# Designing a minibinder against a Streptomyces PD(D/E)XK endonuclease domain-containing protein

The site on this Streptomyces PD(D/E)XK endonuclease domain-containing protein poses a problem of mixed chemistry. Leucines, isoleucines and alanines lie among lysines and glutamates on a largely helical surface, bordered by strands and loops. A binder has to cover the greasy patches while leaving the charges access to water or a partner.

Target sequence: MEKKLSPKARGELTEAIVLAKLIEYGYSVSMPFGDNRRYDMIVDDGRQLHRVQVKTARDGRNAGTIEFNTVSVHPISGRKTRYDGQIEAFVAYHPGNHAFYWAPAAVCTGNVFRLRTAPAKNNQVYGTWLAEPYLLRPVT

Starting binder: MDDDRFAAREAARARERSSSSSSSASAFRAEARSLVREFEKFLRKMFENGGDGDDDDSILFIVSIFKMFLRKLDKFLKALRQQ

Backbone model:
């Protein structure tokens, strides 16, 4: 909490943790050579190849929620760039809950995808989705 | 022995070899998945410790080594599934 990983270290650590979970769950993963692509890995579930962007999820602004960006943010200009047509899914890891999510890009229509992991303390459910359907599952 | 009896025995031997190989491959897959799970637990602790006295370069180095091993384990598990 008081000591934070840098964005680069956090991203690399998240990618490694997601890679391990995907392998444990029976997926095959290919990593692109180079760093100029809009996806971090190709995930093979035995039926389809998915271009996947890995994200570190953070605690949401509302209690009982988590969220992650579904756009990239240029570090200097702050310009937000969508992944439309470039990926099939986000795989997000939330360190606090030790939980993994698979979110199809098609359902991520905004700049942030928000998931409810615990009941709301008030009626504030605007712009959030139930997390359970998006939990990463072992390959079938 | 006639051709039918010989063929039946050869088919039985093939099934027996396949069954034994499948059992050994299943045991190896379980061990590899257990090792992958231990790697995941170690990496998760790096989030919990938040670079506990370590700088980014140390974290990045450790992560790169684990990603390399995870890639090798993925290839190994893929090869076992094809047996």
């Amino acid at each position: 909490m008081e000591k934070k990983l840098s964005p680069k270290a956090r991203g690399e650590l998240t990618e490694a943790i997601v890679l391990a979970k995907l392998i444990e769950y029976g997926y095959s993963v290919s990593m692109p050579f180079g760093d100029n692509r809009r996806y971090d890995m190709i995930v093979d579930d035995g039926r389809q190849l998915h271009r996947v962007q890995v994200k570190t999820a953070r605690d949401g602004r509302n209690a009982g929620t988590i969220e992650f960006n579904t756009v990239s943010v240029h570090p200097i200009s702050g310009r937000k760039t969508r992944y439309d047509g470039q990926i099939e899914a986000f795989v997000a890891y939330h360190p606090g809950n030790h939980a993994f999510y698979w979110a199809p890009a098609a359902v991520c229509t905004g700049n942030v995808f928000r998931l409810r992991t615990a009941p709301a303390k008030n009626n504030q459910v605007y712009g959030t989705w139930l997390a359970e359907p998006y939990l990463l599952r072992p390959v079938t | 022995m006639d051709d039918d009896r010989f063929a039946a025995r050869e088919a039985a031997r093939a099934r027996e070899r396949s069954s034994s190989s499948s059992s050994s491959a299943s045991a190896f897959r379980a061990e590899a998945r257990s090792l992958v799970r231990e790697f995941e637990k170690f990496l998760r602790k790096m989030f919990e410790n938040g670079g506990d006295g370590d700088d980014d370069d140390s974290i990045l180095f450790i992560v790169s080594i684990f990603k390399m091993f995870l890639r090798k384990l993925d290839k190994f598990l893929k090869a076992l599934r094809q047996q």

The 83-residue binder meets the site with two helices. Each round makes one mutation in the incumbent, the best design so far, and compares the two. All structures and outcomes here come from prediction, and none has been measured.

## Round 1: Leu60Gln

Leu60Gln ranks worse than the starting design. From the binder's second helix, leucine lies against target Lys8, Ala9 and Glu12, whereas glutamine only grazes Lys8. Even charged residues offer hydrocarbon stems to rest on, and losing that coverage probably explains the drop.

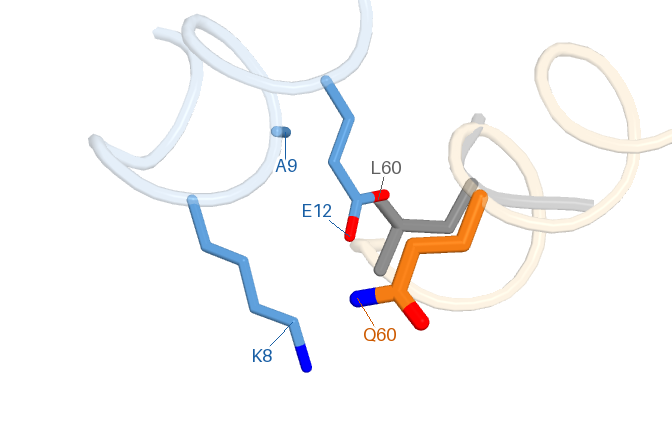
Leu60Gln beside target Lys8, Ala9 and Glu12, with the old side chain gray, the new one orange and target residues blue. Each close-up shows one of several predicted models, with close polar atoms joined by dashes; only those that persist from model to model count as bonds in the text.

## Round 2: Val63Tyr

With Val63Tyr, the design ranks far worse. Valine, on the second helix, fits against target Glu12 and Leu13. The tyrosine variant cannot be placed reliably on the target, so its contacts are unknown, though a large ring may simply lack room here.

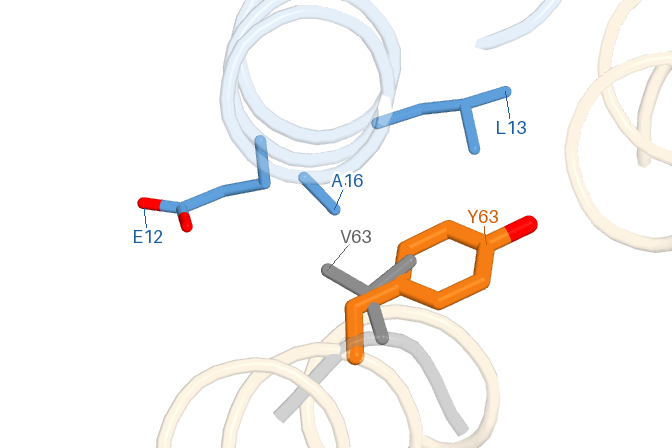
Val63Tyr with target Glu12, Leu13 and Ala16.

## Round 3: Asp3Pro

Asp3Pro leaves the ranking about level. Neither residue keeps a steady hold on the target from this position near the start of the first helix, where proline is usually easier to accommodate than in mid-helix. The starting design remains the incumbent.

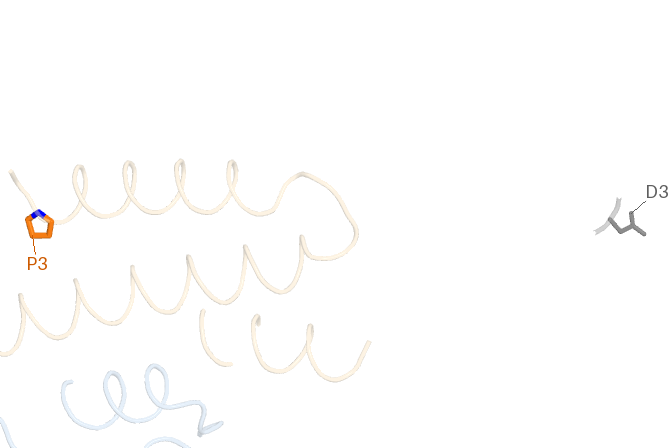
Asp3Pro, with the old binder overlaid on the new pose and no target residue near enough to draw.

## Round 4: Arg44Gln

Arg44Gln ranks better and is carried forward. On the first helix, arginine touches target Ile17 and Tyr93 without forming a salt bridge. Glutamine keeps Ile17 and trades Tyr93 for His98, while binder Glu40 gains contact with target Ala20. A shorter, neutral side chain may suit this partly nonpolar spot better than an unpaired charge.

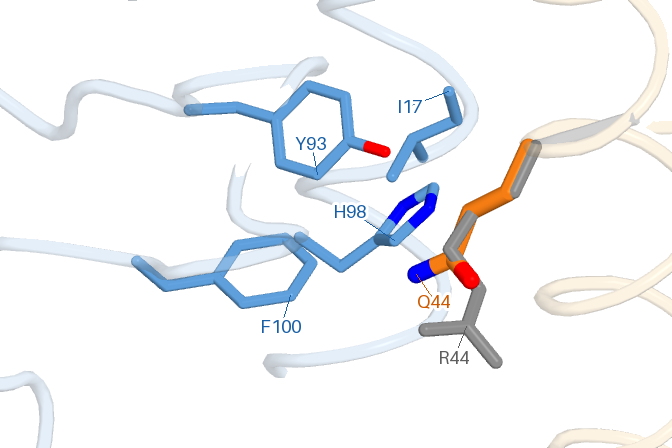
Arg44Gln among target Ile17, Tyr93, His98 and Phe100.

## Round 5: Glu40Trp

Glu40Trp ranks far worse than the new incumbent. The first-helix glutamate rests against target Ala20 and Lys21 and forms a salt bridge with the lysine, despite the like charge of target Glu24 nearby. Tryptophan yields no trustworthy binding arrangement. Both the missing charge and the added bulk could be responsible.

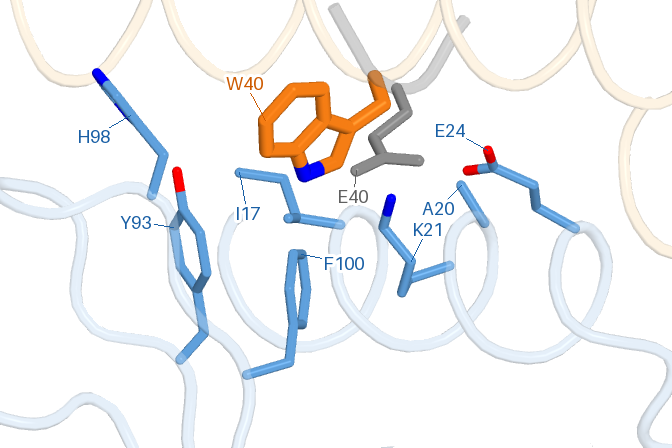
Glu40Trp with target residues including Ala20, Lys21 and Glu24.

## Round 6: Arg71Leu

The design ranks better with Arg71Leu, which joins Gln44 in the incumbent. Arginine on the second helix touches only target Met31, while leucine reaches both Met31 and Leu19. Those partners are hydrophobic, so the gain plausibly comes from covering them with a compact, uncharged side chain.

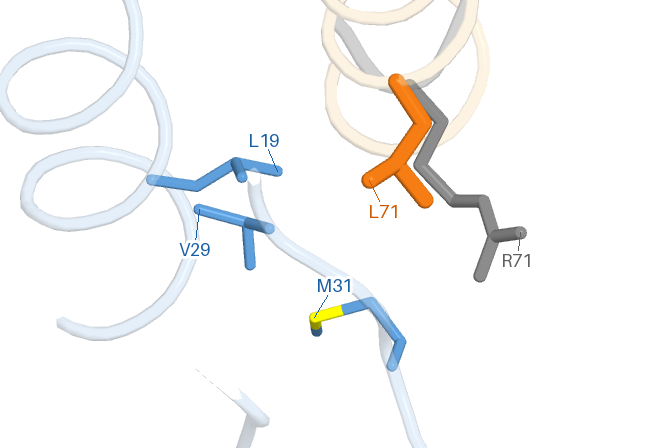
Arg71Leu facing target Leu19, Val29 and Met31.

## Round 7: Leu43Asn

Leu43Asn ranks far worse. Leucine on the first helix covers target Leu13, Ala16 and Ile17, and asparagine gives up Ala16 while bringing an amide to a patch with no polar side chain to satisfy it. That mismatch is the likely cost. Further along the helix, binder Val36 loses target Ile23 and Glu24, and binder Arg33 replaces Arg37 against Glu24.

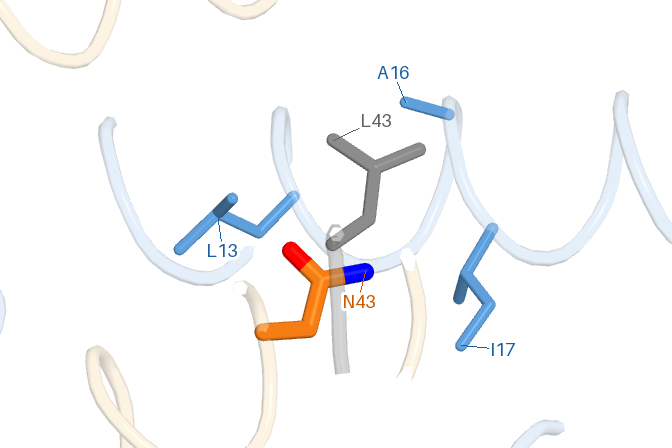
Leu43Asn over target Leu13, Ala16 and Ile17.

## Round 8: Glu40Asp

Although Glu40Asp conserves the charge, it ranks far worse. Aspartate is one methylene shorter and only brushes target Ala20, Lys21 and their neighbours, with no salt bridge. Binder Val36 loses target Ile23, and a hydrogen bond to target His98 passes from binder Glu48 to Gln44. Together with the tryptophan result, this suggests that position 40 needs an acid long enough to reach target Lys21.

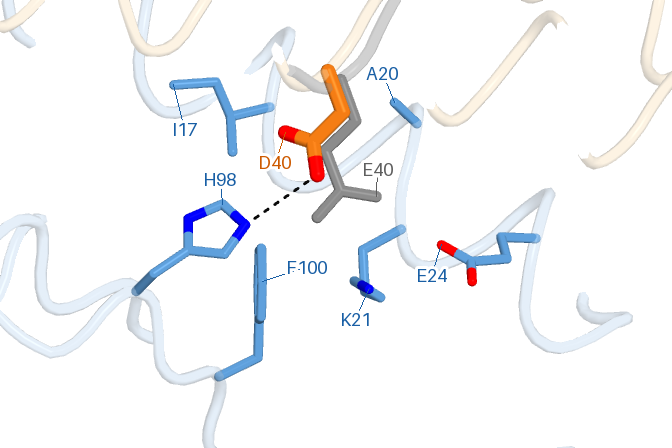
Glu40Asp near target Ile17, Ala20, Lys21 and Glu24.

## Round 9: Asp56Leu

Asp56Leu yields a design that ranks far worse. Aspartate on the second helix hydrogen-bonds to Ser6 in a target loop. Leucine's side chain cannot do this and settles against target Ala9 instead. The small nonpolar contact appears to be poor compensation for a specific polar anchor.

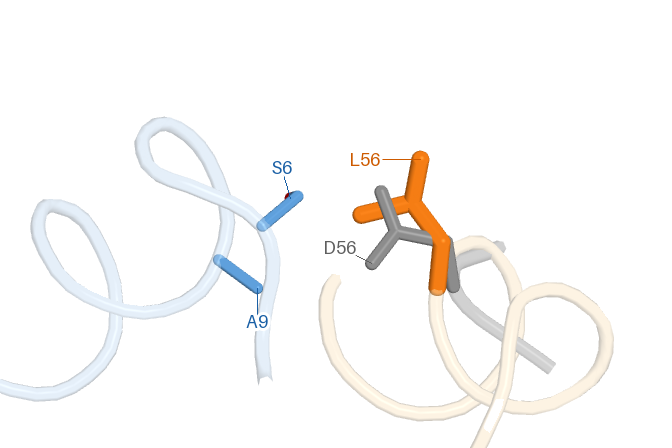
Asp56Leu next to target Ser6 and Ala9.

## Round 10: Gly50Met

Gly50Met makes little difference to the ranking and is not kept. Glycine, in the loop between the binder's helices, skims target Lys3, Lys4 and Leu5. Methionine makes fuller contact with Leu5, but extra coverage at this edge seems to add little.

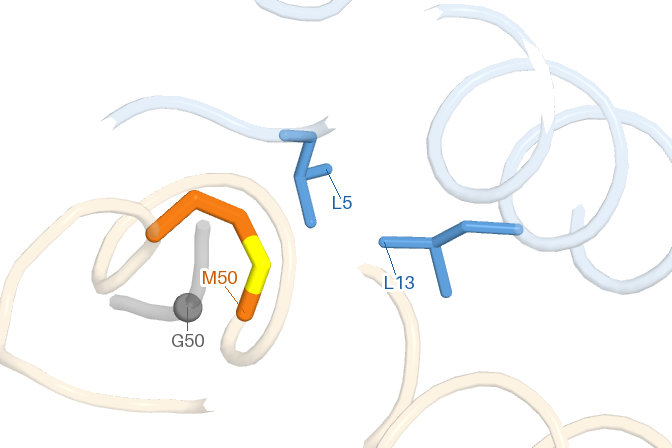
Gly50Met with target Leu5 and Leu13.

## Round 11: Asn49Lys

After Asn49Lys, the ranking is essentially unchanged and the incumbent stands. At the end of the first helix, neither asparagine nor lysine has a lasting target contact, which fits the indifference to an added charge.

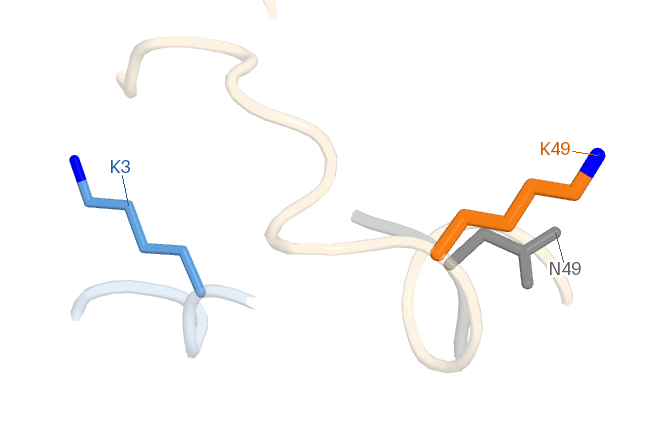
Asn49Lys in the vicinity of target Lys3.

## Round 12: Leu71Phe

Leu71Phe ranks worse. Phenylalanine touches target Leu19 and Met31 just as leucine does, but its neighbours suffer. Binder Leu70 loses target Ile23, and binder Asp74 loses both target Ser28 and its hydrogen bond to the Val29 backbone. Binder Gln44 and Phe47 pick up target Tyr93 and Thr56, respectively. The larger ring may be nudging the second helix away from the target's strand.

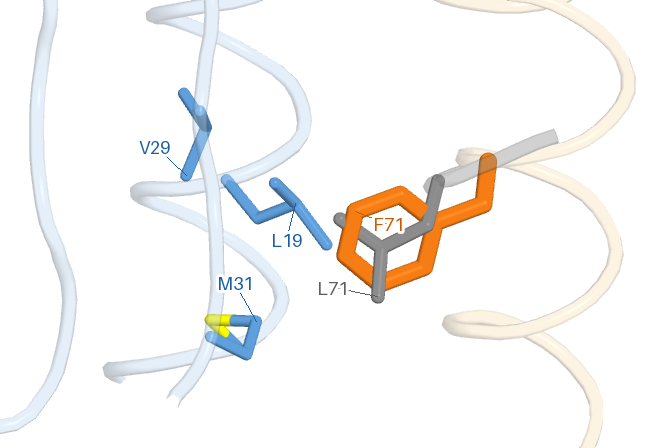
Leu71Phe beside target Leu19, Val29 and Met31.

## Round 13: Lys67Ile

Lys67Ile ranks far worse. From the second helix, lysine forms salt bridges with target Glu12 and Glu15 while its stem runs past Ala16 and Leu19. Isoleucine keeps the latter contacts and adds target Met31, but abandons the acids. That loss probably dominates, even though the shifted first helix gains a salt bridge between binder Arg37 and target Glu24.

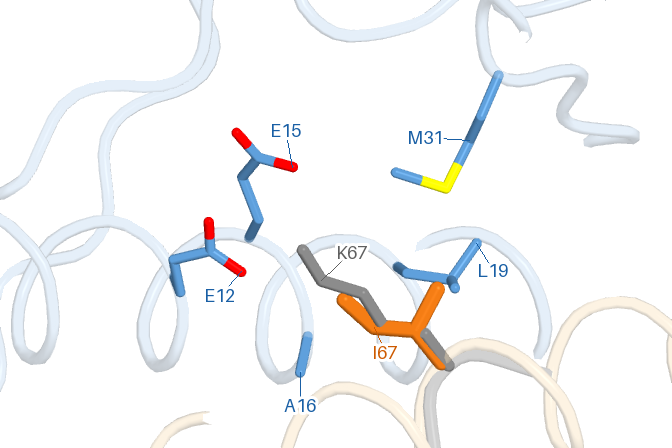
Lys67Ile with target Glu12, Glu15, Ala16, Leu19 and Met31.

## Round 14: Asp74Gln

Asp74Gln ranks better and becomes part of the incumbent, alongside Gln44 and Leu71. Both side chains, on the second helix, touch target Ile23 and Ser28 and hydrogen-bond to the Val29 backbone. Glutamine also nestles against Val29, although binder Leu70 loses target Ile23. The longer, neutral amide likely preserves the bond while being easier to bury than a carboxylate.

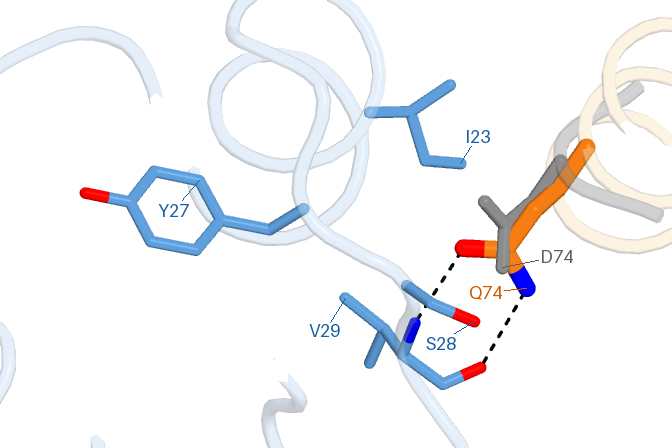
Asp74Gln alongside target Ile23, Tyr27, Ser28 and Val29.

## Round 15: Leu60Arg

Leu60Arg ranks about even with the incumbent, so leucine stays. Unlike glutamine earlier, arginine retains contact with target Lys8, Ala9 and Glu12, suggesting that coverage is what matters here. Its new salt bridge to Glu12 may be offset by the like charge of Lys8 and by binder Lys67 losing its own bridge to Glu12.

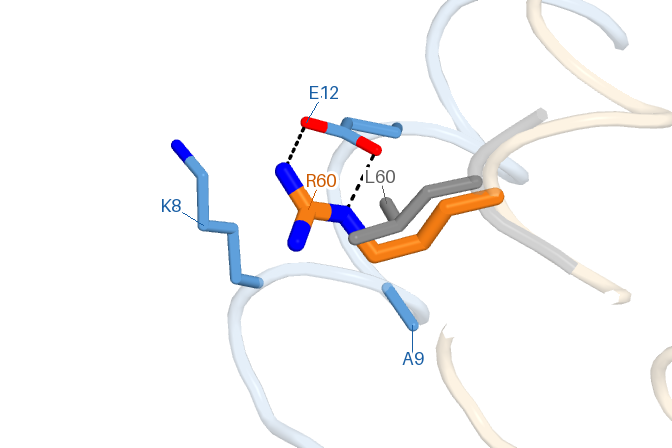
Leu60Arg beside target Lys8, Ala9 and Glu12.

## Round 16: Arg5Gln

The ranking hardly moves with Arg5Gln, and the mutation is set aside. This early position in the first helix has no consistent target partner with either residue. Binder Glu48 loses a contact with target His98, with no evident cost.

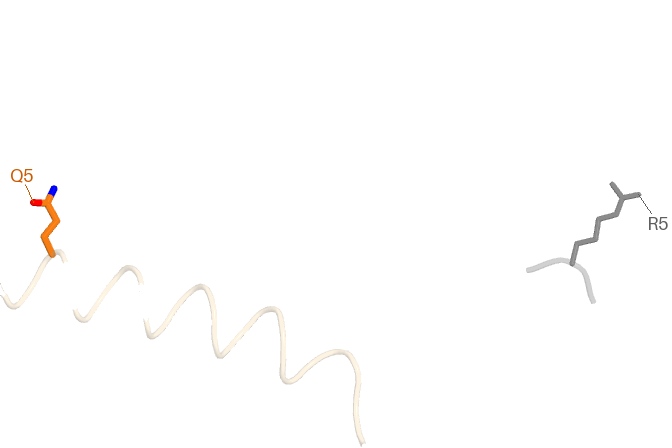
Arg5Gln, with the old binder superimposed on the new pose and no target residue close enough to show.

## Round 17: Gly50Ser

Gly50Ser ranks on a par with the incumbent, which keeps its glycine. Serine turns a glancing contact with target Leu5 into a firmer one, and binder Ile59 also reaches Leu5. As with methionine, touching more of this loop brings no clear benefit.

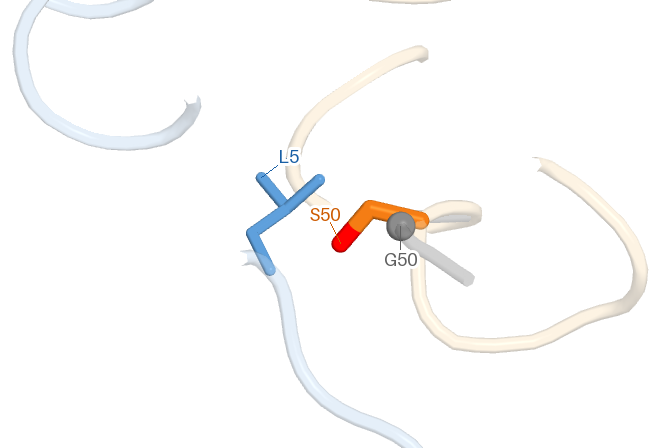
Gly50Ser next to target Leu5.

## Round 18: Leu70Met

Leu70Met ranks far worse. Leucine on the second helix sits against target Leu19 and Ala20, and methionine keeps both and adds Ile23. At target His98, binder Gln44 gains a hydrogen bond while binder Glu48 loses contact. These contacts do not explain so large a drop, though leucine's branched, less flexible shape may matter.

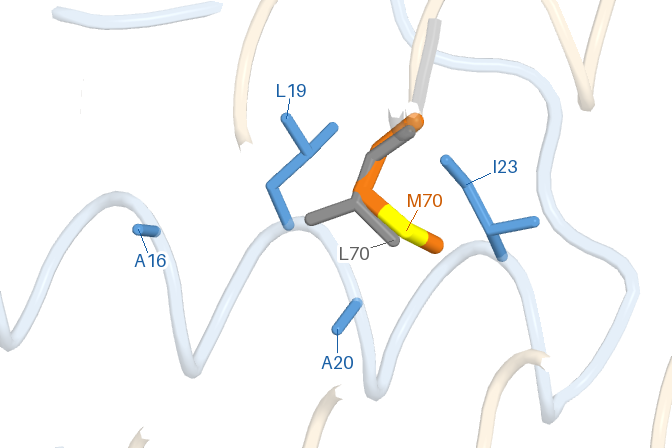
Leu70Met over target Ala16, Leu19, Ala20 and Ile23.

## Round 19: Phe47His

With Phe47His, the design ranks about the same, and phenylalanine is retained. Its ring, on the first helix, contacts target Leu5, Arg10, Leu13, Thr14, Ile17, Tyr93 and Pro95. Histidine gives up Leu5 and Tyr93 but hydrogen-bonds to Thr14, while binder Gln44 gains a hydrogen bond to target His98. The polar gains may balance the lost packing.

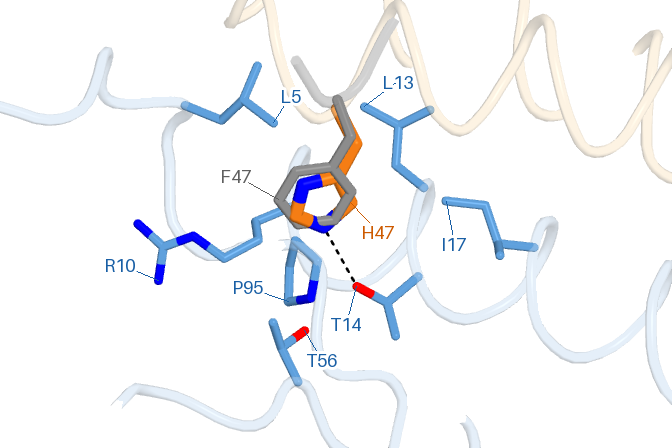
Phe47His among target residues including Arg10, Leu13, Thr14, Ile17 and Pro95.

## The resulting design

The best design carries Arg44Gln, Arg71Leu and Asp74Gln. It ranks far better than the start, and its interface is predicted with confidence.

Final binder: MDDDRFAAREAARARERSSSSSSSASAFRAEARSLVREFEKFLQKMFENGGDGDDDDSILFIVSIFKMFLLKLQKFLKALRQQ

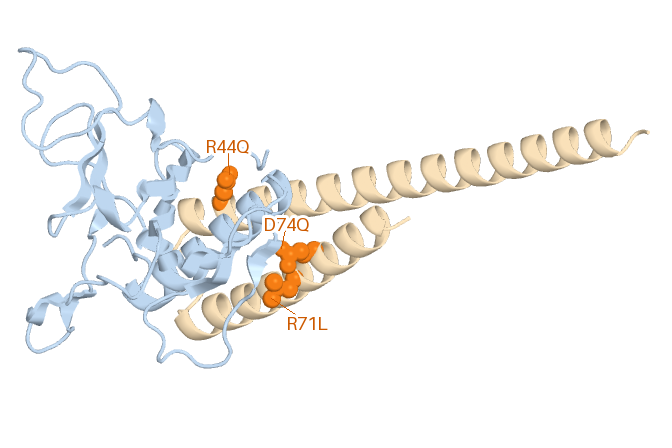
The final complex, with the target pale blue, the binder pale orange and the side chains that differ from the start as orange spheres.

## What this target wants from a binder

The predictions favor closely fitted nonpolar side chains along the target's helix: binder Leu43 over target Leu13, Ala16 and Ile17, Val63 against Glu12 and Leu13, Leu70 over Leu19 and Ala20, and Leu71 against Leu19 and Met31. Binder position 47 accepts either phenylalanine or histidine. Position 60 accepts leucine or arginine, both of which cover target Lys8, Ala9 and Glu12.

Around this core, the models favor specific polar pairings: binder Glu40 with target Lys21, Lys67 with Glu12 and Glu15, and Asp56 with Ser6. Neutral glutamine is preferred to the original charged residues at binder position 44, beside target Ile17 and His98, and at 74, against the Val29 backbone.

The predictions argue against swapping those charged anchors for hydrophobic residues, shortening binder Glu40, or placing an amide at 43 or 60. They also disfavor aromatic bulk at 63 and 71, and methionine at 70. The mutations tried at binder positions 3, 5, 49 and 50 make little difference, and an added contact is not by itself a sign of stronger predicted binding.